Tuning a minibinder against a DUF2190 family protein

The starting design is a helical minibinder of 75 residues, modelled with its second and third helices lying across the strands and neighbouring loops of a bacterial DUF2190 family protein. All structures and outcomes here are computed, and none has been confirmed by experiment.

Target sequence: MPIAVIAVHPNQTIPPNLALGGMRIFSGVVECLFKGAVTGEVTRDTLTFNVGRVNLGTGAGPTAGCVMSLASFAYDGAVSNALWAVDGANVPAFVNEDRGTGTADLQVIGNLAVRGLNGVVLRVNYVVFHFPS

Starting binder: SLIKEIIALMRKLVRGELSREEFMELLRLIRKLEDKEIADIFLDFLVDFLDDIRKNGGEVKDEYERILDEFEEQN

Here is the predicted structure of the unmutated complex.
Amino acid sequence: MPIAVIAVHPNQTIPPNLALGGMRIFSGVVECLFKGAVTGEVTRDTLTFNVGRVNLGTGAGPTAGCVMSLASFAYDGAVSNALWAVDGANVPAFVNEDRGTGTADLQVIGNLAVRGLNGVVLRVNYVVFHFPS
Amino acid sequence: SLIKEIIALMRKLVRGELSREEFMELLRLIRKLEDKEIADIFLDFLVDFLDDIRKNGGEVKDEYERILDEFEEQN
């Protein structure tokens, strides 16, 4: 497995209000160690972590979304032909559902890619949107 | 030796005693290894430990201590 989460650093949880259409926002930075290949091949893996507990919606459409972007990386070796990316839009998931309370953990699944960096620390911004119902 | 220094830092990591600065130094030392196969094994150790400790908590520490003992014997 080429990715391991080091830490999740929550920054802000915005409570729902009418100005946001009832939307909640979870934001912060996740820090991970990505073991890439030295050989110049792109290594891809997924980053998975929970951002908070939410009330499940009853609506027919999407009730959550996620945006991720690279915040920084730390690498003190020579860098040639290096690549590091947040490799696509990621979809929140609901896990550990509790039918009695109608709640679940809101989980983020992020796609990352690295080339030419072996053992890089990546810091990734996340913003997760949840629409309570 | 470099390998012994790396193993000592990895042991501090398993024991929860490694600072962030020391973690970055650990990665730097692993990158200095001429034997890239050994460097790969050490990086696998780091990824596996970080993932296991997050999923299973402190229960896994004894297993990783034993792995480090094996690395040290082969040094």

The binder's Leu27, Leu46, Val47 and Leu50 gather around Leu33, a hydrophobic strand residue of the target. From helix 2, Phe23, Met24, Arg28 and Arg31 meet the target's Ile6, Ala74, Asp76 and Tyr75 respectively. From helix 3, Asp40 and Asp44 form salt bridges with target Lys35, while Arg54 rests on target Val5. Each round makes changes to the baseline, the best binder so far, and is judged against it.

Problem: True or false: the Val47Tyr variant would outperform the baseline in binding the target.

Solution: False, it is predicted to underperform badly. The binder's Val47, on helix 3, fits against target Ala4 and Leu33, and with tyrosine there the binder cannot be placed reliably. The large ring is probably too much for a space that suits a compact hydrophobic side chain.

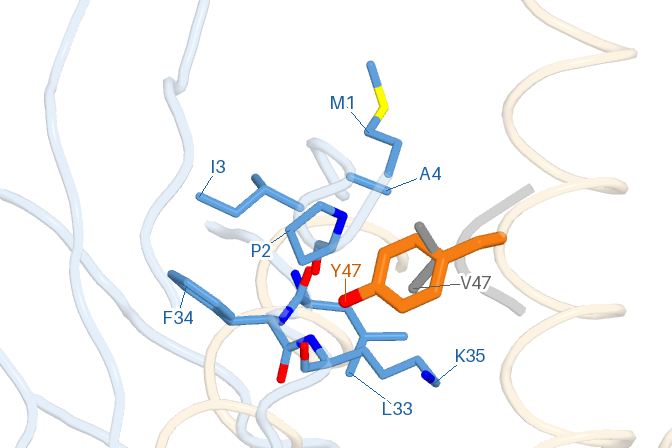
Val47Tyr is overlaid on the earlier pose, with the old side chain gray, the new one orange and target residues, including Ala4 and Leu33, blue. Only one of the repeated predictions is pictured each time, with dashes for its possible hydrogen bonds; only those that persist from model to model count as bonds in the text.

Problem: How would Arg54Glu change the interaction with the target?

Solution: It would weaken it greatly, according to the prediction. Arg54 on the binder's helix 3 lies against target Val5, whereas the glutamate variant finds no dependable pose. A shorter, negatively charged side chain may cover this hydrophobic spot poorly.

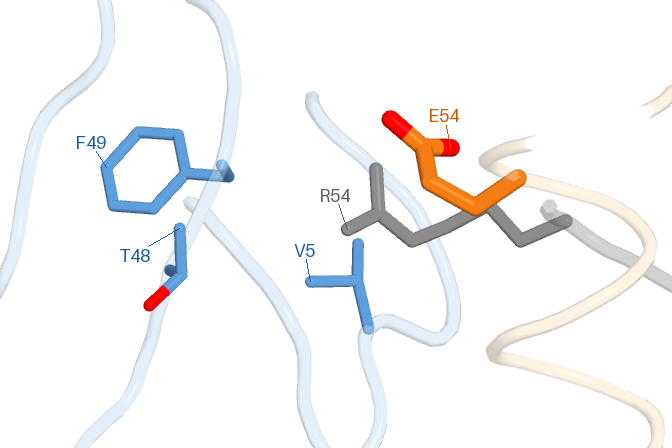
Arg54Glu is shown with target Val5, Thr48 and Phe49.

Problem: How does Arg28Met/Asp40Gly look for binding?

Solution: Poor; predicted binding deteriorates sharply. In the baseline, Arg28 meets target Asp76 and Asp40 pairs with target Lys35. The variant gives up both complementary charges, and its placement becomes uncertain. Glycine may also destabilize helix 3, but the two changes cannot be judged separately.

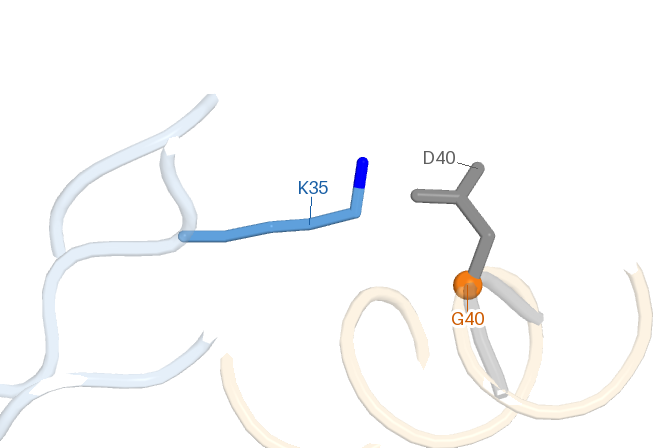
Asp40Gly is overlaid on the earlier pose beside target Lys35.

Problem: What is your best estimate: does Asp40Trp/Leu46Val strengthen, weaken or preserve binding?

Solution: It weakens it, by the computed estimate. On the binder's helix 3, tryptophan cannot replace Asp40's salt bridge to target Lys35, and valine has less reach than Leu46 toward target Leu33. Either could matter, and there is no trustworthy pose to inspect.

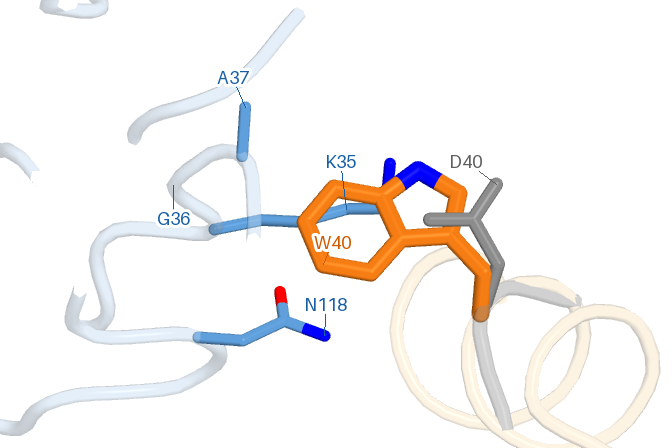
Asp40Trp is overlaid on the earlier pose near target Lys35 and Asn118.

Problem: Would you expect Lys61Glu to loosen this binder's hold on the target?

Solution: Yes, the modelled hold loosens a great deal. Lys61 sits on the binder's helix 4 without a lasting target contact, yet reversing its charge leaves the binding pose in doubt. The contacts do not explain this result.

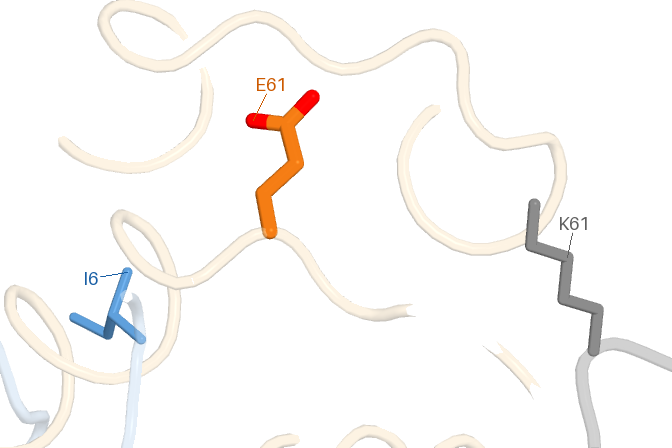
Lys61Glu is overlaid on the earlier pose with target Ile6.

Problem: True or false: Arg28Tyr/Lys55Asp would bind better than the baseline.

Solution: False, the two are predicted to roughly tie. Tyr28 on the binder's helix 2 leans on target Asp76 as arginine did, suggesting that a positive charge is not essential there. On helix 3, Asp55 loses only a glancing contact with target Met1. The starting design remains the baseline.

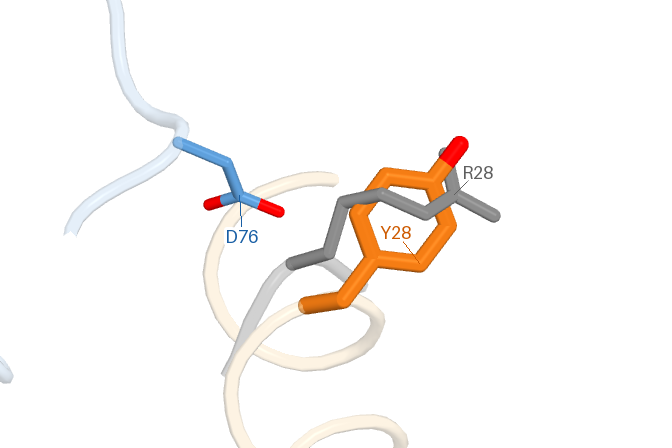
Arg28Tyr is shown beside target Asp76.

Problem: How would Leu2Met/Gly58Asp change the interaction with the target?

Solution: It is predicted to strengthen it. Binder positions 2 and 58, on helices 1 and 4, have no consistent target contact before or after, so the contacts offer no explanation and neither change can take sole credit. Both enter the baseline.

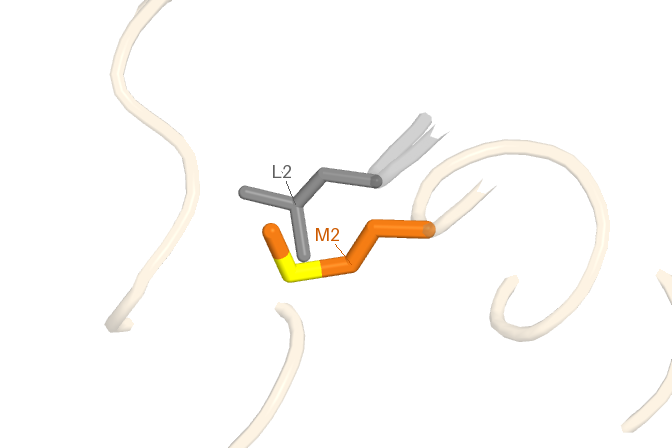
Leu2Met is shown with no target residue close enough to draw.

Problem: How does Ile53Arg/Arg54Tyr look for binding?

Solution: Promising: predicted binding improves. Where the binder's Arg54 met only Val5, Tyr54 covers target Val5, Val8 and Phe49 and hydrogen bonds to the backbone of target Asn50. A ring with a polar tip seems well suited to these strands. Next door on helix 3, Arg53 just grazes target Ile6, where isoleucine made no regular contact, and Asp44 stops packing against target Lys35 but keeps its salt bridge. Tyrosine looks the likelier contributor, though this round does not isolate it. Both changes are carried forward.

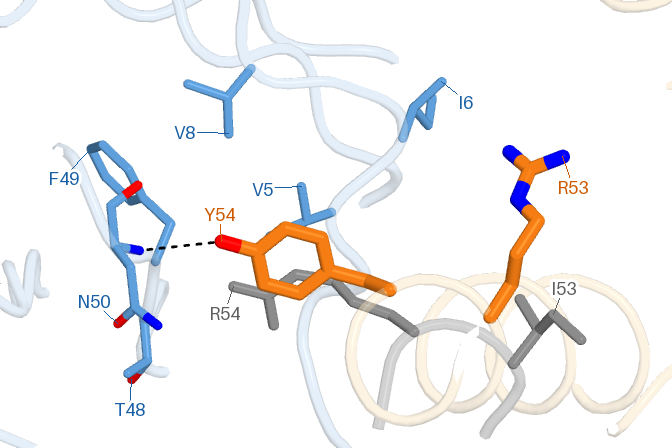
Ile53Arg/Arg54Tyr is shown with target Val5, Ile6, Val8, Phe49 and Asn50.

Problem: By your best estimate, does Leu46Ile/Tyr54Ile strengthen, weaken or preserve binding?

Solution: It weakens it severely, by this prediction. Neither isoleucine on helix 3 keeps hold of the target, so Leu46's contact with target Leu33 goes, along with all of Tyr54's. The binder shifts, also parting its Met24 from target Ala74 and its Leu50 from Leu33. Either change could be responsible.

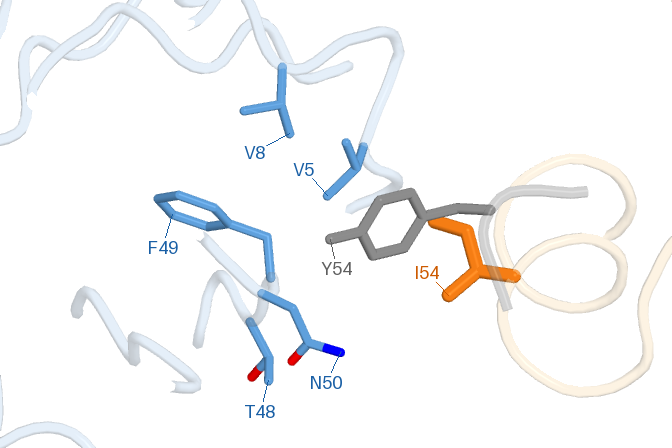
Tyr54Ile is shown with target Val5, Val8, Phe49 and Asn50.

Problem: Would you expect Arg20Asp to loosen the binder's hold?

Solution: No, it is predicted to tighten it. Arg20 on the binder's helix 2 forms a salt bridge with target Glu31, but also sits near the positive target Arg123. Asp20 has no stable contact with either, so relief from repulsion may outweigh the lost bridge. Elsewhere, binder Asp51 gains contact with target Met1, and binder Val47 leaves target Pro2. Asp20 joins the baseline.

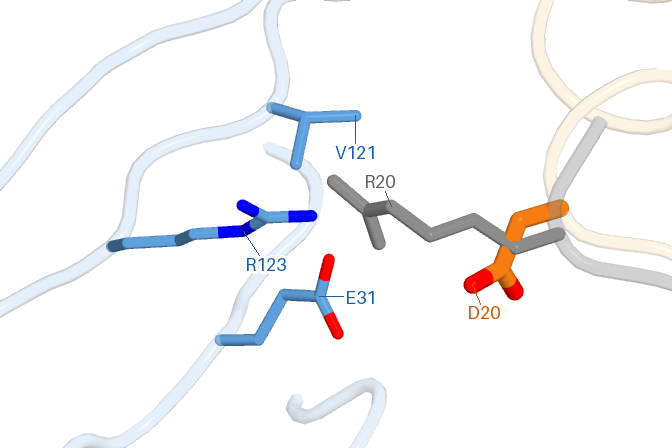
Arg20Asp is shown with target Glu31, Val121 and Arg123.

Problem: True or false: Arg31Tyr/Asp51Phe would outperform the baseline in binding.

Solution: False, it is expected to fall far short. Tyr31 on helix 2 keeps arginine's contact with target Tyr75 and its hydrogen bond to the target's Gly119 backbone, adding Asp76 and Gly77. Phe51 on helix 3 trades target Met1 for Pro2 and Ala4. However, the binder moves and its Arg28 loses target Asp76, so the rings may fit only at the expense of the wider interface.

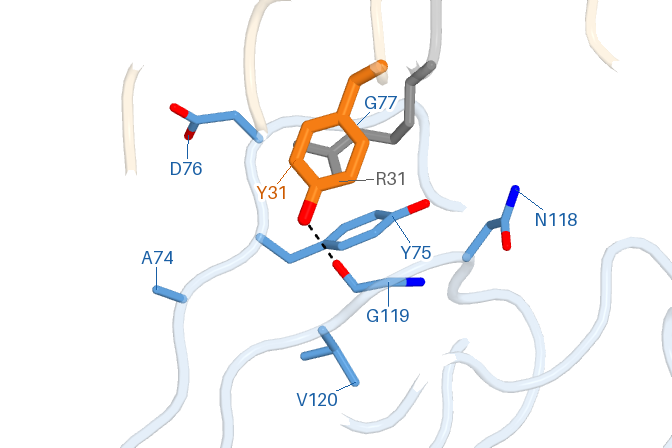
Arg31Tyr is shown with target Tyr75, Asp76, Gly77 and Gly119.

Problem: How would Arg31Thr/Tyr54Leu change the interaction?

Solution: It would weaken it considerably, in the prediction. The binder's short Thr31 only brushes the target loops around Tyr75 and loses the bond to Gly119. Its Leu54 retains target Val5 but not Val8, Phe49 or Asn50. New contacts from binder Leu43 and Val47 apparently cannot offset these losses, which include both hydrogen bonds to the target backbone.

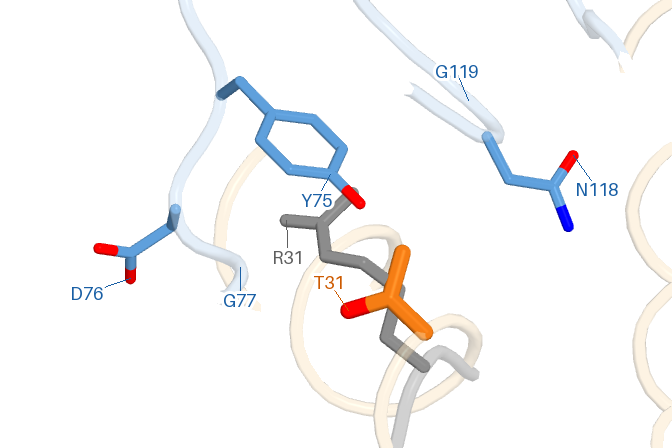
Arg31Thr is shown with target Tyr75, Gly77, Asn118 and Gly119.

Problem: How does Leu50Trp/Tyr54Trp look for binding?

Solution: Poor; computed binding deteriorates steeply. On helix 3, Trp50 keeps target Leu33 and adds Ile6, while Trp54 still covers target Val5, Val8 and Phe49 but lacks the bond to Asn50. That missing bond or the bulk of two tryptophans may be to blame.

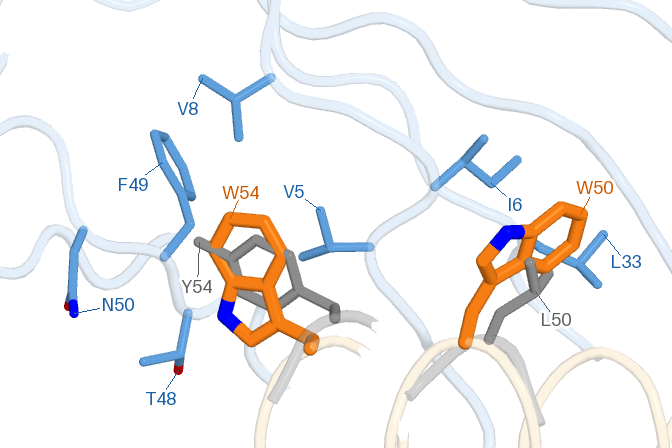
Leu50Trp/Tyr54Trp is shown with target Val5, Ile6, Val8, Leu33, Phe49 and Asn50.

Problem: Would you estimate that Asp40Ile/Leu50Tyr strengthens, weakens or preserves binding?

Solution: It weakens it, by the computed estimate. On helix 3, Tyr50 reaches target Ile6 as well as Leu33, and Arg53 gains a hydrogen bond to that isoleucine's backbone. But the binder's Ile40 merely skims target Lys35, and the lost salt bridge may cost more than the additions return.

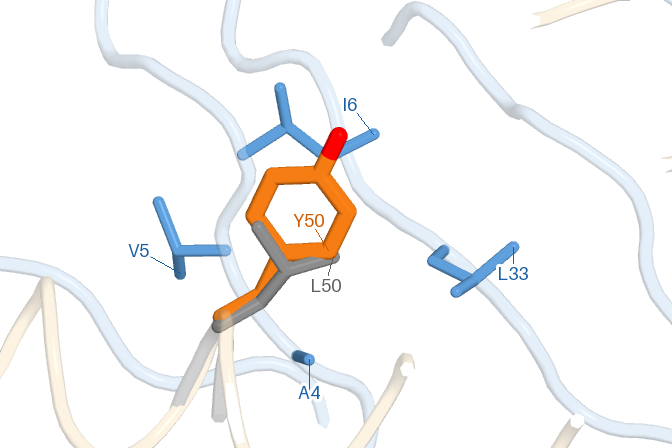
Leu50Tyr is shown with target Ala4, Val5, Ile6 and Leu33.

Problem: Would you expect Leu43Phe/Tyr54Arg to loosen the binder's hold?

Solution: Yes, the predicted hold loosens. Phe43 on helix 3 keeps target Lys35 and adds Asn118 and Gly119, and packing also grows elsewhere. The binder's Arg54 touches target Val5 and Phe49 but gives up Val8 and the Asn50 bond, a plausible though unisolated cause of the decline.

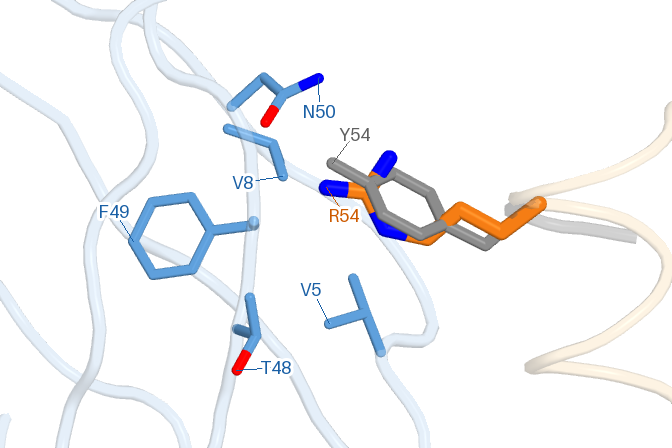
Tyr54Arg is shown with target Val5, Val8, Phe49 and Asn50.

Problem: True or false: Tyr54Ser would outperform the baseline in binding the target.

Solution: False, it is predicted to do far worse. The binder's Ser54 loses target Val5, Val8, Phe49 and Asn50, and a new hydrogen bond from binder Arg53 to the target's Ile6 backbone does not rescue it. This single change suggests that a hydroxyl is of little use here without the ring's reach and surface.

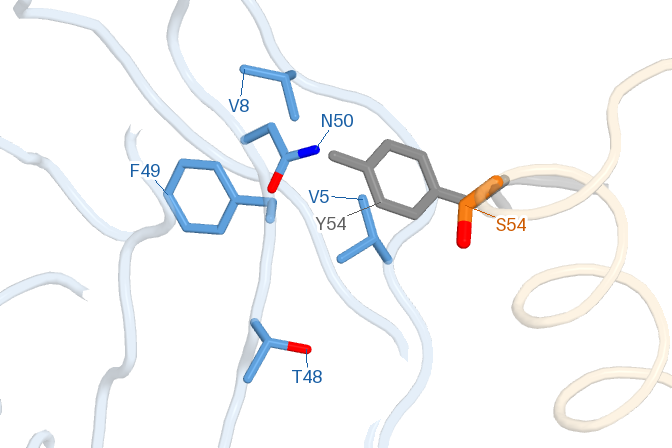
Tyr54Ser is shown with target Val5, Val8, Phe49 and Asn50.

The best design overall carries Leu2Met/Arg20Asp/Ile53Arg/Arg54Tyr/Gly58Asp and is predicted to bind far better than the start.

Final binder: SMIKEIIALMRKLVRGELSDEEFMELLRLIRKLEDKEIADIFLDFLVDFLDDRYKNGDEVKDEYERILDEFEEQN

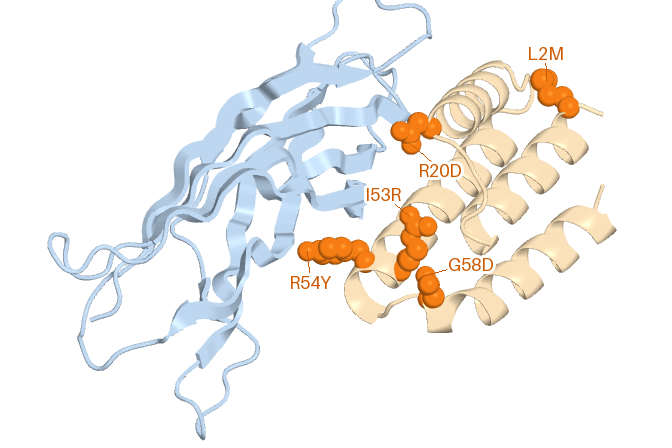
The final complex has the target in pale blue and the binder in pale orange, with side chains that differ from the start as orange spheres.

What does this target want from a binder? The predictions favor moderately sized hydrophobic side chains around target Leu33: leucines at binder positions 27, 46 and 50, and valine at 47. Beside them, binder Phe23 covers target Ile6 and Val121, and binder Met24 meets target Ala74. At binder position 54 they favor tyrosine, the only residue tried that both covers target Val5, Val8 and Phe49 and bonds to the Asn50 backbone.

Around that core, the favored design keeps Asp40, Leu43 and Asp44 against target Lys35, and Arg31 reaching target Tyr75 and the Gly119 backbone, although none of these is tested alone. Binder position 28 appears to accept arginine or tyrosine, and position 20, near target Arg123, does better with aspartate than arginine.

The predictions argue against tyrosine at binder position 47, serine or glutamate at 54 and, for unclear reasons, glutamate at 61. Paired changes also caution against removing the acid at 40 or adding rings at 31, 43, 50 and 51, where variants pick up extra contacts yet are predicted to bind more weakly.